Antibody mutations at a helix and loop site on Aeropyrum Cas2

A methionine at the end of a helix offers a hydrophobic foothold among the charged side chains of this site. The target is the CRISPR-associated endoribonuclease Cas2 from Aeropyrum, and the binder is an antibody Fv. All structures and binding effects here are computed rather than measured, so any of them may be mistaken.

Target sequence: MALRVVVVYDISDDGVRLRVARTLESWGLYRIQRSAFVGRMQRARMRDLARLLEGMIDPGTDTVHIIPLPSHEWERTLVLGTPWGERRVASAALLQG

Starting Fv: VH: QVQLQESGPGLVKPSETLSLTCTVSGGSMLGDRWSWVRQPPGKGLEWIGYIVVDGLTKYNPSLKSRLTISVDMSKSQFSLTLSSATAADTAVYYCAREKVGYGASRIDYWGQGTLVTVSS VL: DIVMTQSPLSLPVTPGEPASISCRSSQSLLEKNGKTYLAWYLQKPGQSPQLLIYLASNRASGVPDRFSGSGSGTDFTLKISRVEAEDVGVYYCMQTAQTPYTFGQGTRLEIK

Here is the predicted structure of the unmutated complex.
Amino acid sequence: MALRVVVVYDISDDGVRLRVARTLESWGLYRIQRSAFVGRMQRARMRDLARLLEGMIDPGTDTVHIIPLPSHEWERTLVLGTPWGERRVASAALLQG
Amino acid sequence: QVQLQESGPGLVKPSETLSLTCTVSGGSMLGDRWSWVRQPPGKGLEWIGYIVVDGLTKYNPSLKSRLTISVDMSKSQFSLTLSSATAADTAVYYCAREKVGYGASRIDYWGQGTLVTVSS
Amino acid sequence: DIVMTQSPLSLPVTPGEPASISCRSSQSLLEKNGKTYLAWYLQKPGQSPQLLIYLASNRASGVPDRFSGSGSGTDFTLKISRVEAEDVGVYYCMQTAQTPYTFGQGTRLEIK
């Protein structure tokens, strides 16, 4: 059963935050906000991602939510303002993780 | 049950590289922190560092300049190298698992330990 | 680095009597999530360390209930309500509130 998985986070350490963002991208998620990603994955993969991220973050200061949605509910998402991808500059830019 | 076993040479010459491997069995390496701790003979415990399987490391600053920890998921192994060994690096080396979950990090499984002697 | 200081360093006890080991950290081990990152380990002669207590007061699986941990902030205590011969060894406190993780110097518990 295919899911849309939304990952949102608040991570204190800059190096860890950048690494988490790169990990999410390598798992096929794309950024929708500064600290928010979405992508398709099976539930077993979602559980693997959660286990990996748990080892990377500091449980005393960091928070990650991994939100599974049916894909049809994701398609009903309301986006207000300028979506993340439409704000990118033409030249290479550093993204925050 | 997760089990850990250290392996590597028990004798290292001064200035050479100390190298150890820990083999993990009985469980997945995903999601936990894979740690090295050492204990000089007759002395206390010193944390060396850990690795997470995506490659994230944390090192004790006292060793950082000489230290590398790496992981190979396909072999269920993680490894330690400590360059420029001296007699002060003589210790029992333990590999260990730090279980992380529900904010309850703790080192709960330890290998048997392997003595590494740095001597001519 | 957080310095962990144990007392006493040597603790002779009579079997059947209580024992108490103190550990003090140079800064608070209490984190934003309300948890206190202090653990206690026992290293029996010739063995690897084994976990007794985590998060200051939680007993690890398989650890007898005669072991208890207490304290918060910077001052911590491990208590053994009735010492048994199998309890001999060196006891360490350890913090995981921040890296590098650090241990106390150890308390050697011996039967007298």
């Amino acid at each position: 059963m295919a899911l849309r998985v939304v990952v949102v986070y608040d991570i204190s350490d800059d190096g860890v935050r950048l690494r988490v963002a790169r990990t999410l991208e390598s798992w096929g998620l794309y950024r929708i906000q500064r600290s928010a990603f979405v992508g398709r994955m099976q539930r077993a993969r979602m559980r693997d991602l959660a286990r990996l991220l748990e080892g990377m973050i500091d449980p005393g200061t960091d928070t990650v939510h991994i939100i599974p949605l049916p894909s049809h509910e994701w398609e009903r998402t309301l986006v207000l303002g300028t979506p993340w991808g439409e704000r990118r500059v033409a030249s290479a830019a550093l993204l925050q993780g | 049950q997760v089990q850990l076993q250290e392996s590597g040479p028990g004798l290292v010459k001064p200035s050479e590289t100390l190298s150890l491997t820990c083999t993990v069995s009985g469980g997945s390496m995903l999601g936990d922190r894979w740690s090295w701790v050492r204990q000089p003979p007759g002395k206390g415990l010193e944390w060396i560092g850990y690795i997470v399987v995506d490659g994230l490391t944390k090192y004790n600053p006292s060793l950082k300049s000489r230290l590398t920890i790496s992981v190979d998921m396909s072999k269920s192994q993680f490894s330690l190298t400590l360059s420029s060994a001296t007699a002060a690096d003589t210790a029992v080396y333990y590999c260990a698992r730090e279980k992380v979950g529900y904010g309850a990090s703790r080192i709960d499984y330890w290998g048997q330990g392997t003595l590494v002697t740095v001597s001519s | 680095d957080i310095v962990m200081t144990q007392s006493p360093l040597s603790l002779p006890v009579t079997p059947g009597e209580p024992a108490s080991i103190s550990c003090r950290s140079s800064q608070s081990l209490l984190e934003k999530n309300g948890k206190t990152y202090l653990a206690w380990y026992l290293q029996k002669p010739g063995q690897s360390p084994q976990l007794l207590i985590y998060l200051a007061s939680n007993r690890a699986s398989g650890v007898p209930d005669r072991f208890s941990g207490s304290g918060s902030g910077t001052d911590f205590t491990l208590k053994i309500s009735r010492v048994e011969a199998e309890d001999v060894g060196v006891y360490y406190c350890m913090q995981t509130a921040q890296t590098p993780y650090t241990f106390g110097q150890g308390t050697r518990l011996e039967i007298k």

Numbering runs sequentially along each chain and follows no antibody scheme. At the start, heavy-chain V52, D54 and L56 in CDR-H2 gather around that methionine, target M56. Heavy-chain R33 hydrogen-bonds to the backbone of target G55 and I57, and light-chain N33 to that of target P59. Each candidate is made from the best design so far, the parent, and compared with it.

The first candidate is heavy-chain L30W + light-chain Y37L. The leucine rests against target D48, R51 and L52, while the tyrosine grazes target P59 and G60. Predicted affinity falls sharply, and the parent stays. The complex cannot be modelled with confidence, so the new contacts are unknown. Tryptophan may be too bulky against the helix, but either mutation could be responsible.

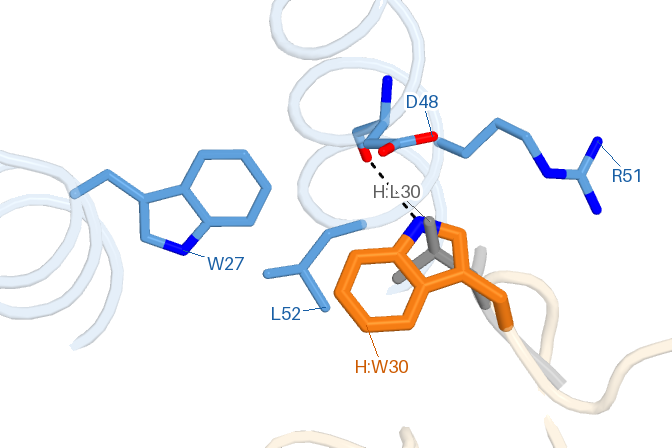
Heavy-chain L30W near target W27, D48, R51 and L52, with the old side chain gray, the new one orange and target residues blue. Dashes in these pictures mark polar contacts in a single prediction; the text follows the consensus of the predictions, so the two can differ.

Heavy-chain G101R replaces a CDR-H3 glycine that only brushes target E54. Computed binding goes up, and this candidate becomes the parent. The arginine forms a salt bridge with E54 and lies against target R51. Both it and heavy-chain K99 now sit near the like charge of R51, but the new charge pair apparently outweighs that repulsion.

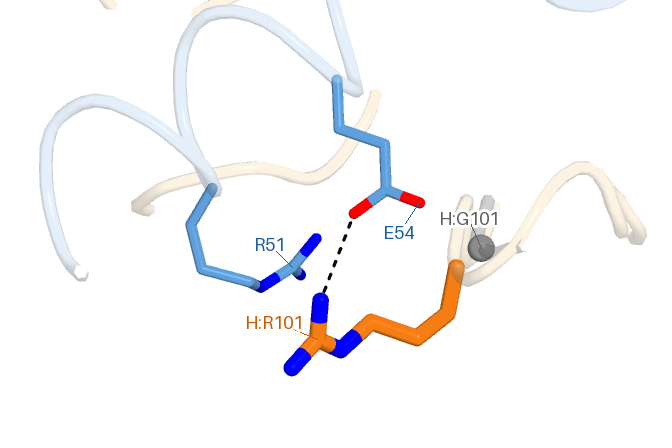
Heavy-chain G101R with target R51 and E54.

In heavy-chain G31Q + light-chain E31Y, the glycine lightly touches target R51, L52 and G55, and the glutamate sits against target G60. The result is a poorer predicted binder and is dropped. The glutamine contacts R51, the tyrosine keeps the G60 contact, and heavy-chain K99 is no longer close to R51. Nothing in these contacts explains the loss.

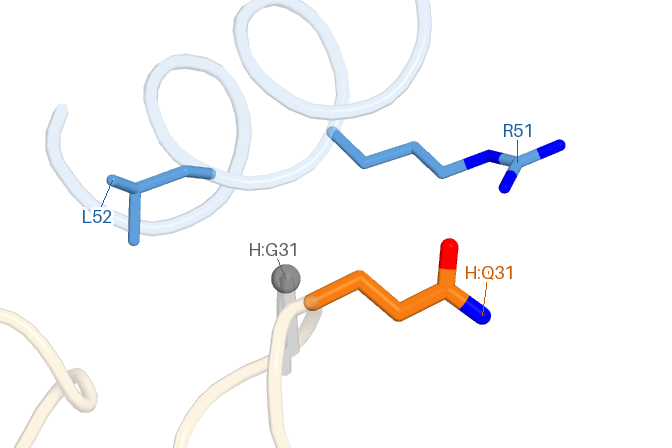
Heavy-chain G31Q beside target R51 and L52.

Heavy-chain Y102F removes the hydroxyl from a tyrosine whose backbone hydrogen-bonds to target E54. Predicted affinity holds about level, and the parent is kept. Phenylalanine makes the same backbone bond, which suggests that the hydroxyl contributes little.

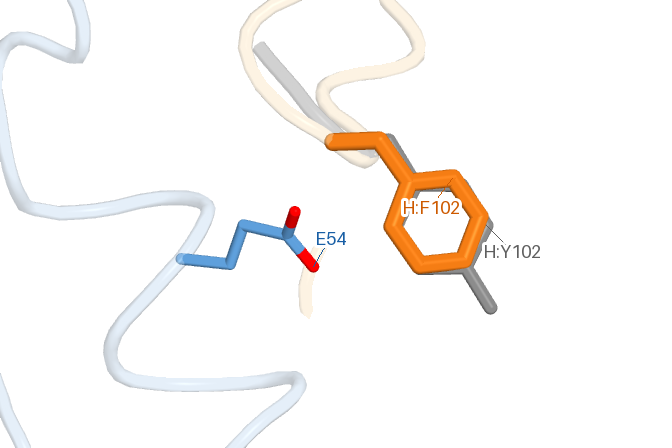
Heavy-chain Y102F next to target E54.

Heavy-chain G55T + R101Q changes a CDR-H2 glycine that skims target R19, along with the arginine that pairs with target E54 and leans on R51. Computed binding is essentially unchanged, so neither mutation is adopted. The threonine contacts R19 and makes a backbone hydrogen bond to it, while the glutamine hardly reaches E54. Heavy-chain D54 loses its backbone bond to R19 and its hydrogen bond to target T23. The new contacts and relief from repulsion at R51 may offset the lost bonds.

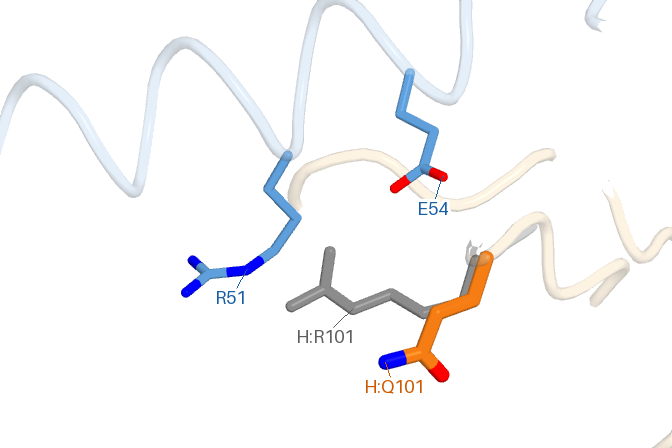
Heavy-chain R101Q with target R51 and E54.

Next comes heavy-chain G31T + V100N. The glycine lies just within reach of target R51, L52 and G55, and the valine rests on target E54 with a backbone hydrogen bond to R51. This is a much poorer predicted binder, and it is discarded. No reliable pose emerges. A branched threonine might crowd the helix, or polar asparagine might substitute badly for valine's packing.

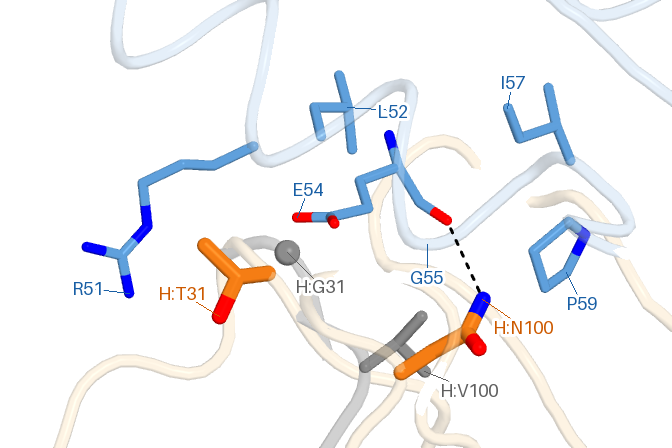
Heavy-chain G31T + V100N among target R51, L52, E54, G55, I57 and P59.

Heavy-chain D54F replaces an aspartate that makes a salt bridge and a backbone hydrogen bond with target R19, hydrogen-bonds to T23, and touches L52 and M56. Computed binding goes down steeply, and the aspartate stays. The model cannot place this Fv confidently. A large, rigid ring plausibly fits badly where a short polar side chain sat, though the result does not show that any particular bond is essential.

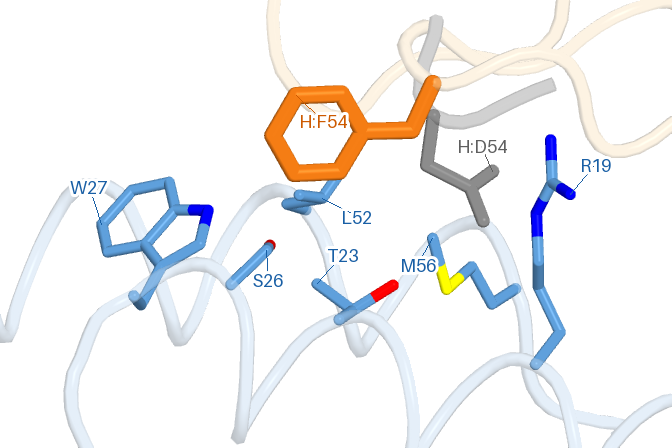
Heavy-chain D54F amid target R19, T23, S26, W27, L52 and M56.

Heavy-chain L56V + light-chain Y37I alters a leucine nestled against target V16, R19 and M56 and a tyrosine that, in this parent, rests on target P59. Predicted affinity falls a long way, leaving the parent in place. There is no trustworthy structure to inspect. Both replacements are shorter and branch near the backbone, so either might fail to reach its partners.

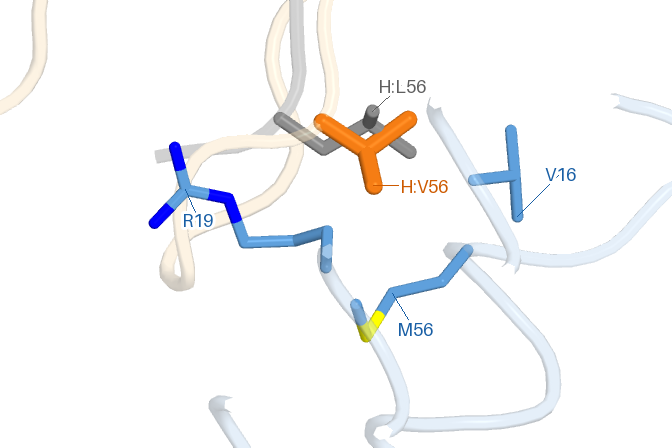
Heavy-chain L56V with target V16, R19 and M56.

Heavy-chain L56Y changes only that leucine, on the same patch of target V16, R19 and M56. The candidate is a far poorer predicted binder and is set aside. Tyrosine still touches V16 and R19 but misses M56. Heavy-chain V52 also loses M56, and heavy-chain K58 loses the salt bridge it makes with target D13 in the parent. The larger ring seems to unseat neighbouring parts of CDR-H2.

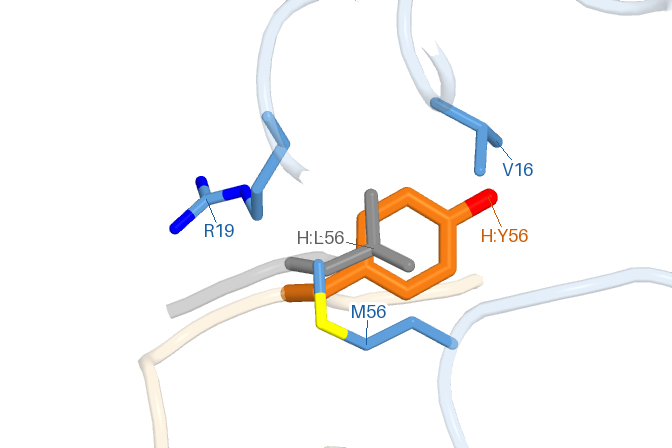
Heavy-chain L56Y with target V16, R19 and M56.

Heavy-chain G31L + G55K gives side chains to two glycines, the first in faint contact with target R51, L52 and G55, the second with target R19. Computed binding goes far down, and the parent carries on. The pose is too uncertain to read. Every replacement of heavy-chain G31 has accompanied a loss, suggesting limited room there, although none was made alone.

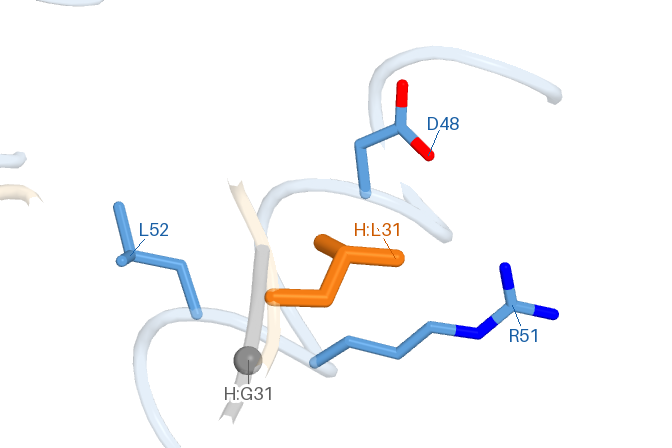
Heavy-chain G31L near target D48, R51 and L52.

In heavy-chain V53I + light-chain E31R, the valine scarcely meets target L52 and the glutamate lies against target G60. Predicted affinity rises, and both mutations pass into the new parent. The isoleucine settles against L52, the arginine keeps G60 while adding a salt bridge to target D58, and heavy-chain L30 regains contact with target R51. Fuller hydrophobic packing and a charge suited to the acidic loop could each help, but their shares cannot be separated.

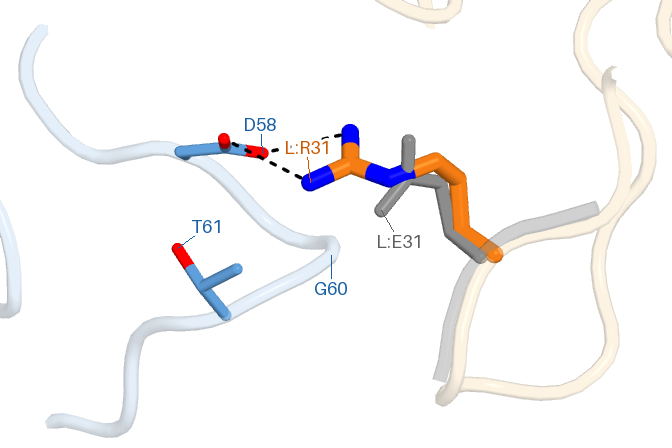
Light-chain E31R beside target D58, G60 and T61.

Heavy-chain G55R is a single mutation of the glycine that skims target R19. It gives a better predicted binder, which takes over as parent. The arginine stretches across target T23, L52 and M56 and hydrogen-bonds to S26. Heavy-chain D54 gives up its packing and salt bridge with R19, and heavy-chain L30 its contact with target R51. A long side chain that covers hydrophobic surface and ends in a hydrogen-bond donor appears to be worth those losses.

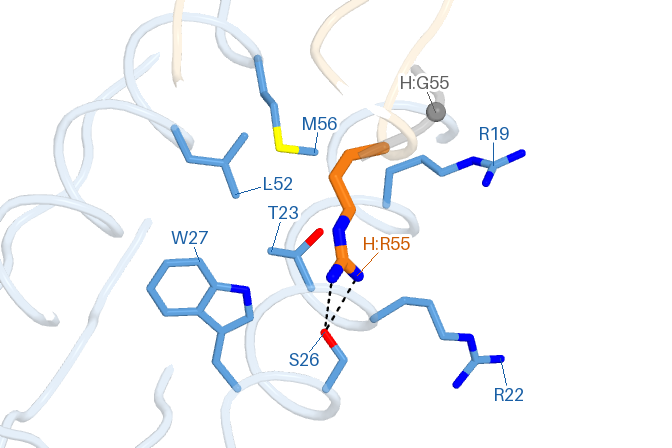
Heavy-chain G55R among target R19, R22, T23, S26, W27, L52 and M56.

Heavy-chain Y102L puts an aliphatic side chain on the residue whose backbone bonds to target E54. Computed binding barely moves, and the tyrosine is retained. Leucine preserves the bond, as phenylalanine did, so this position probably acts through its main chain.

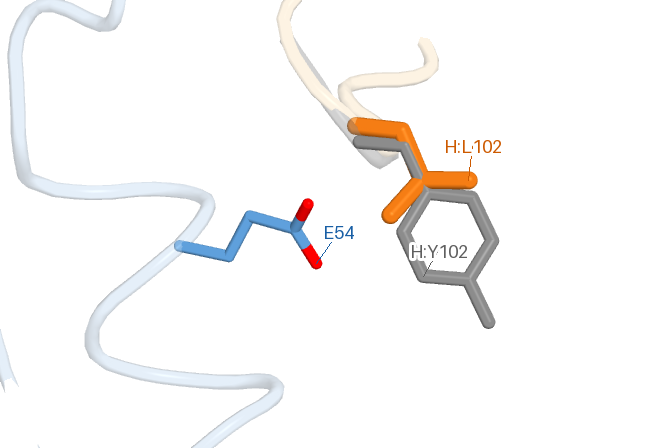
Heavy-chain Y102L next to target E54.

Heavy-chain G103S modifies a glycine on the fringe of target E54 and P59. Predicted affinity stays about the same, and the mutation is not taken forward. The serine sits against P59, but so small an added contact presumably counts for little.

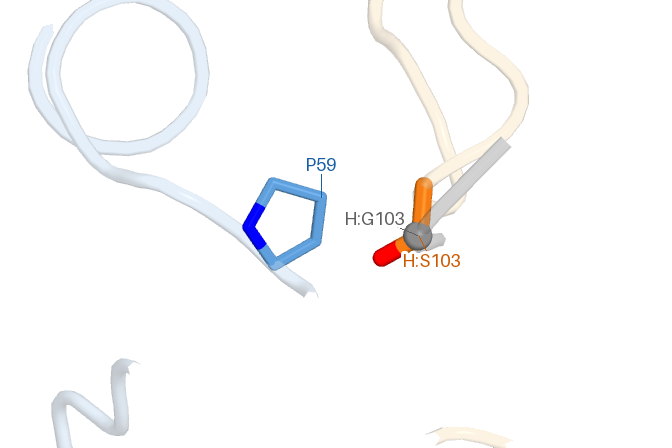
Heavy-chain G103S beside target P59.

Heavy-chain V100Y enlarges the valine resting on target E54. Computed binding goes down by a wide margin, so valine remains. The tyrosine touches target G55 and P59 as well as E54, and these extra contacts do not explain the loss. Together with the asparagine candidate, the result hints that a compact, nonpolar side chain fits best.

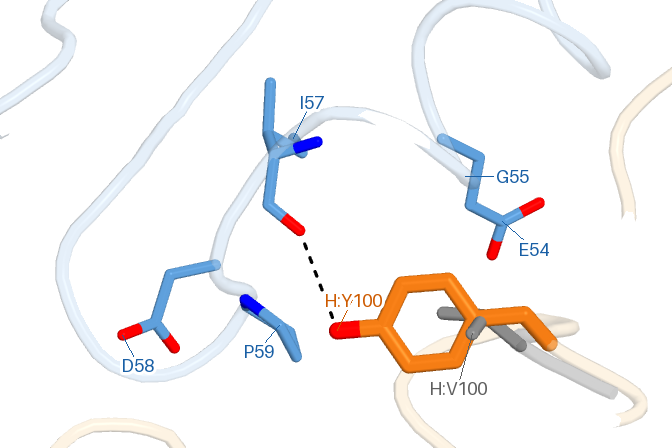
Heavy-chain V100Y with target E54, G55, I57, D58 and P59.

Heavy-chain K58F + Y102F replaces the lysine that pairs with target D13 and the tyrosine whose backbone bonds to target E54. Predicted affinity falls heavily, and the parent is unchanged. No dependable pose is found. Because Y102F alone made little difference in an earlier parent, K58F is the likelier cause, perhaps through loss of the salt bridge.

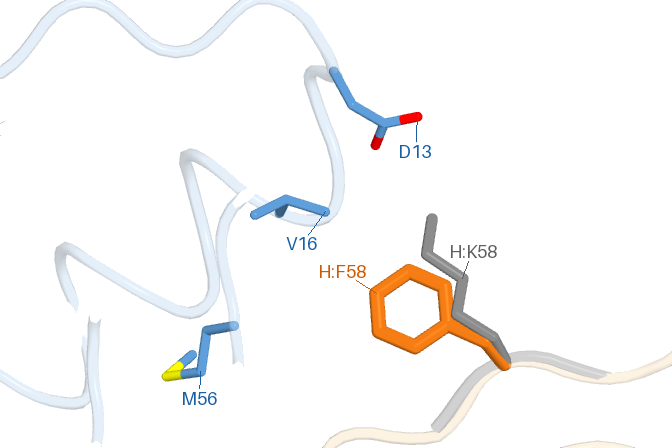
Heavy-chain K58F, laid onto the parent's pose, with target D13, V16 and M56.

Heavy-chain L30I swaps the leucine lying against target D48 and L52 for its isomer. It is a poorer predicted binder, and leucine is kept. Isoleucine only grazes target D48, R51 and L52, probably because branching nearer the backbone leaves less of its bulk against the helix.

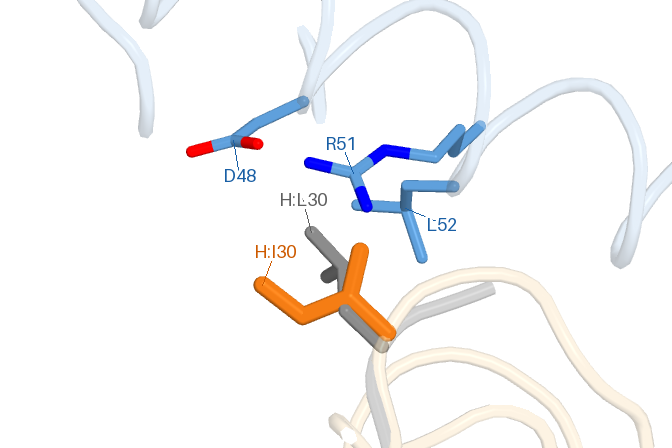
Heavy-chain L30I near target D48, R51 and L52.

The best design carries heavy-chain V53I + G55R + G101R and light-chain E31R. It is a far better predicted binder than the starting Fv, and its interface is modelled with moderate confidence.

Final Fv: VH: QVQLQESGPGLVKPSETLSLTCTVSGGSMLGDRWSWVRQPPGKGLEWIGYIVIDRLTKYNPSLKSRLTISVDMSKSQFSLTLSSATAADTAVYYCAREKVRYGASRIDYWGQGTLVTVSS VL: DIVMTQSPLSLPVTPGEPASISCRSSQSLLRKNGKTYLAWYLQKPGQSPQLLIYLASNRASGVPDRFSGSGSGTDFTLKISRVEAEDVGVYYCMQTAQTPYTFGQGTRLEIK

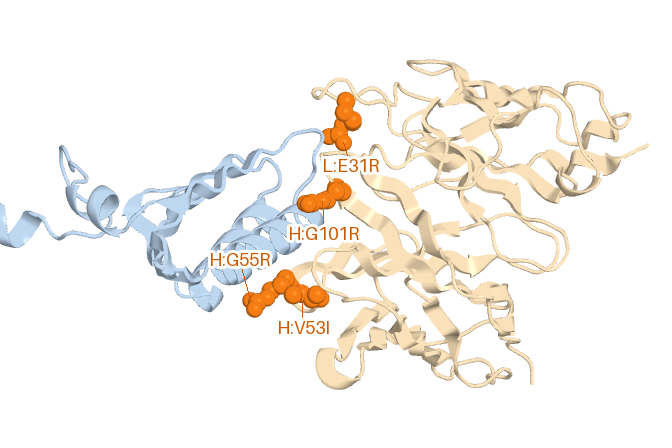
The whole final complex, with the target pale blue, the binder pale orange and side chains that differ from the start as orange spheres.

Against this target, the predictions favor closely fitted aliphatic side chains at the centre of the site. Heavy-chain L30 and I53 cover target L52, heavy-chain V52 and L56 cover target M56, and heavy-chain V100 rests on target E54. Around them, positive side chains meet the target's acids: heavy-chain K58 with D13, heavy-chain R101 with E54, and light-chain R31 with D58. Light-chain R31 and heavy-chain I53 were only tested together. Heavy-chain R55 supplies the length to cross the hydrophobic patch and bond to target S26. Heavy-chain R33 and light-chain N33 hold the target's backbone, though neither was varied, while heavy-chain position 102 bonds through its own backbone and accepts tyrosine, phenylalanine or leucine.

The predictions argue against aromatic rings at heavy-chain positions 54, 56 and 100, and against even the change to isoleucine at heavy-chain 30. On weaker evidence from paired mutations, they also favor leaving heavy-chain G31, heavy-chain K58 and light-chain Y37 as they are.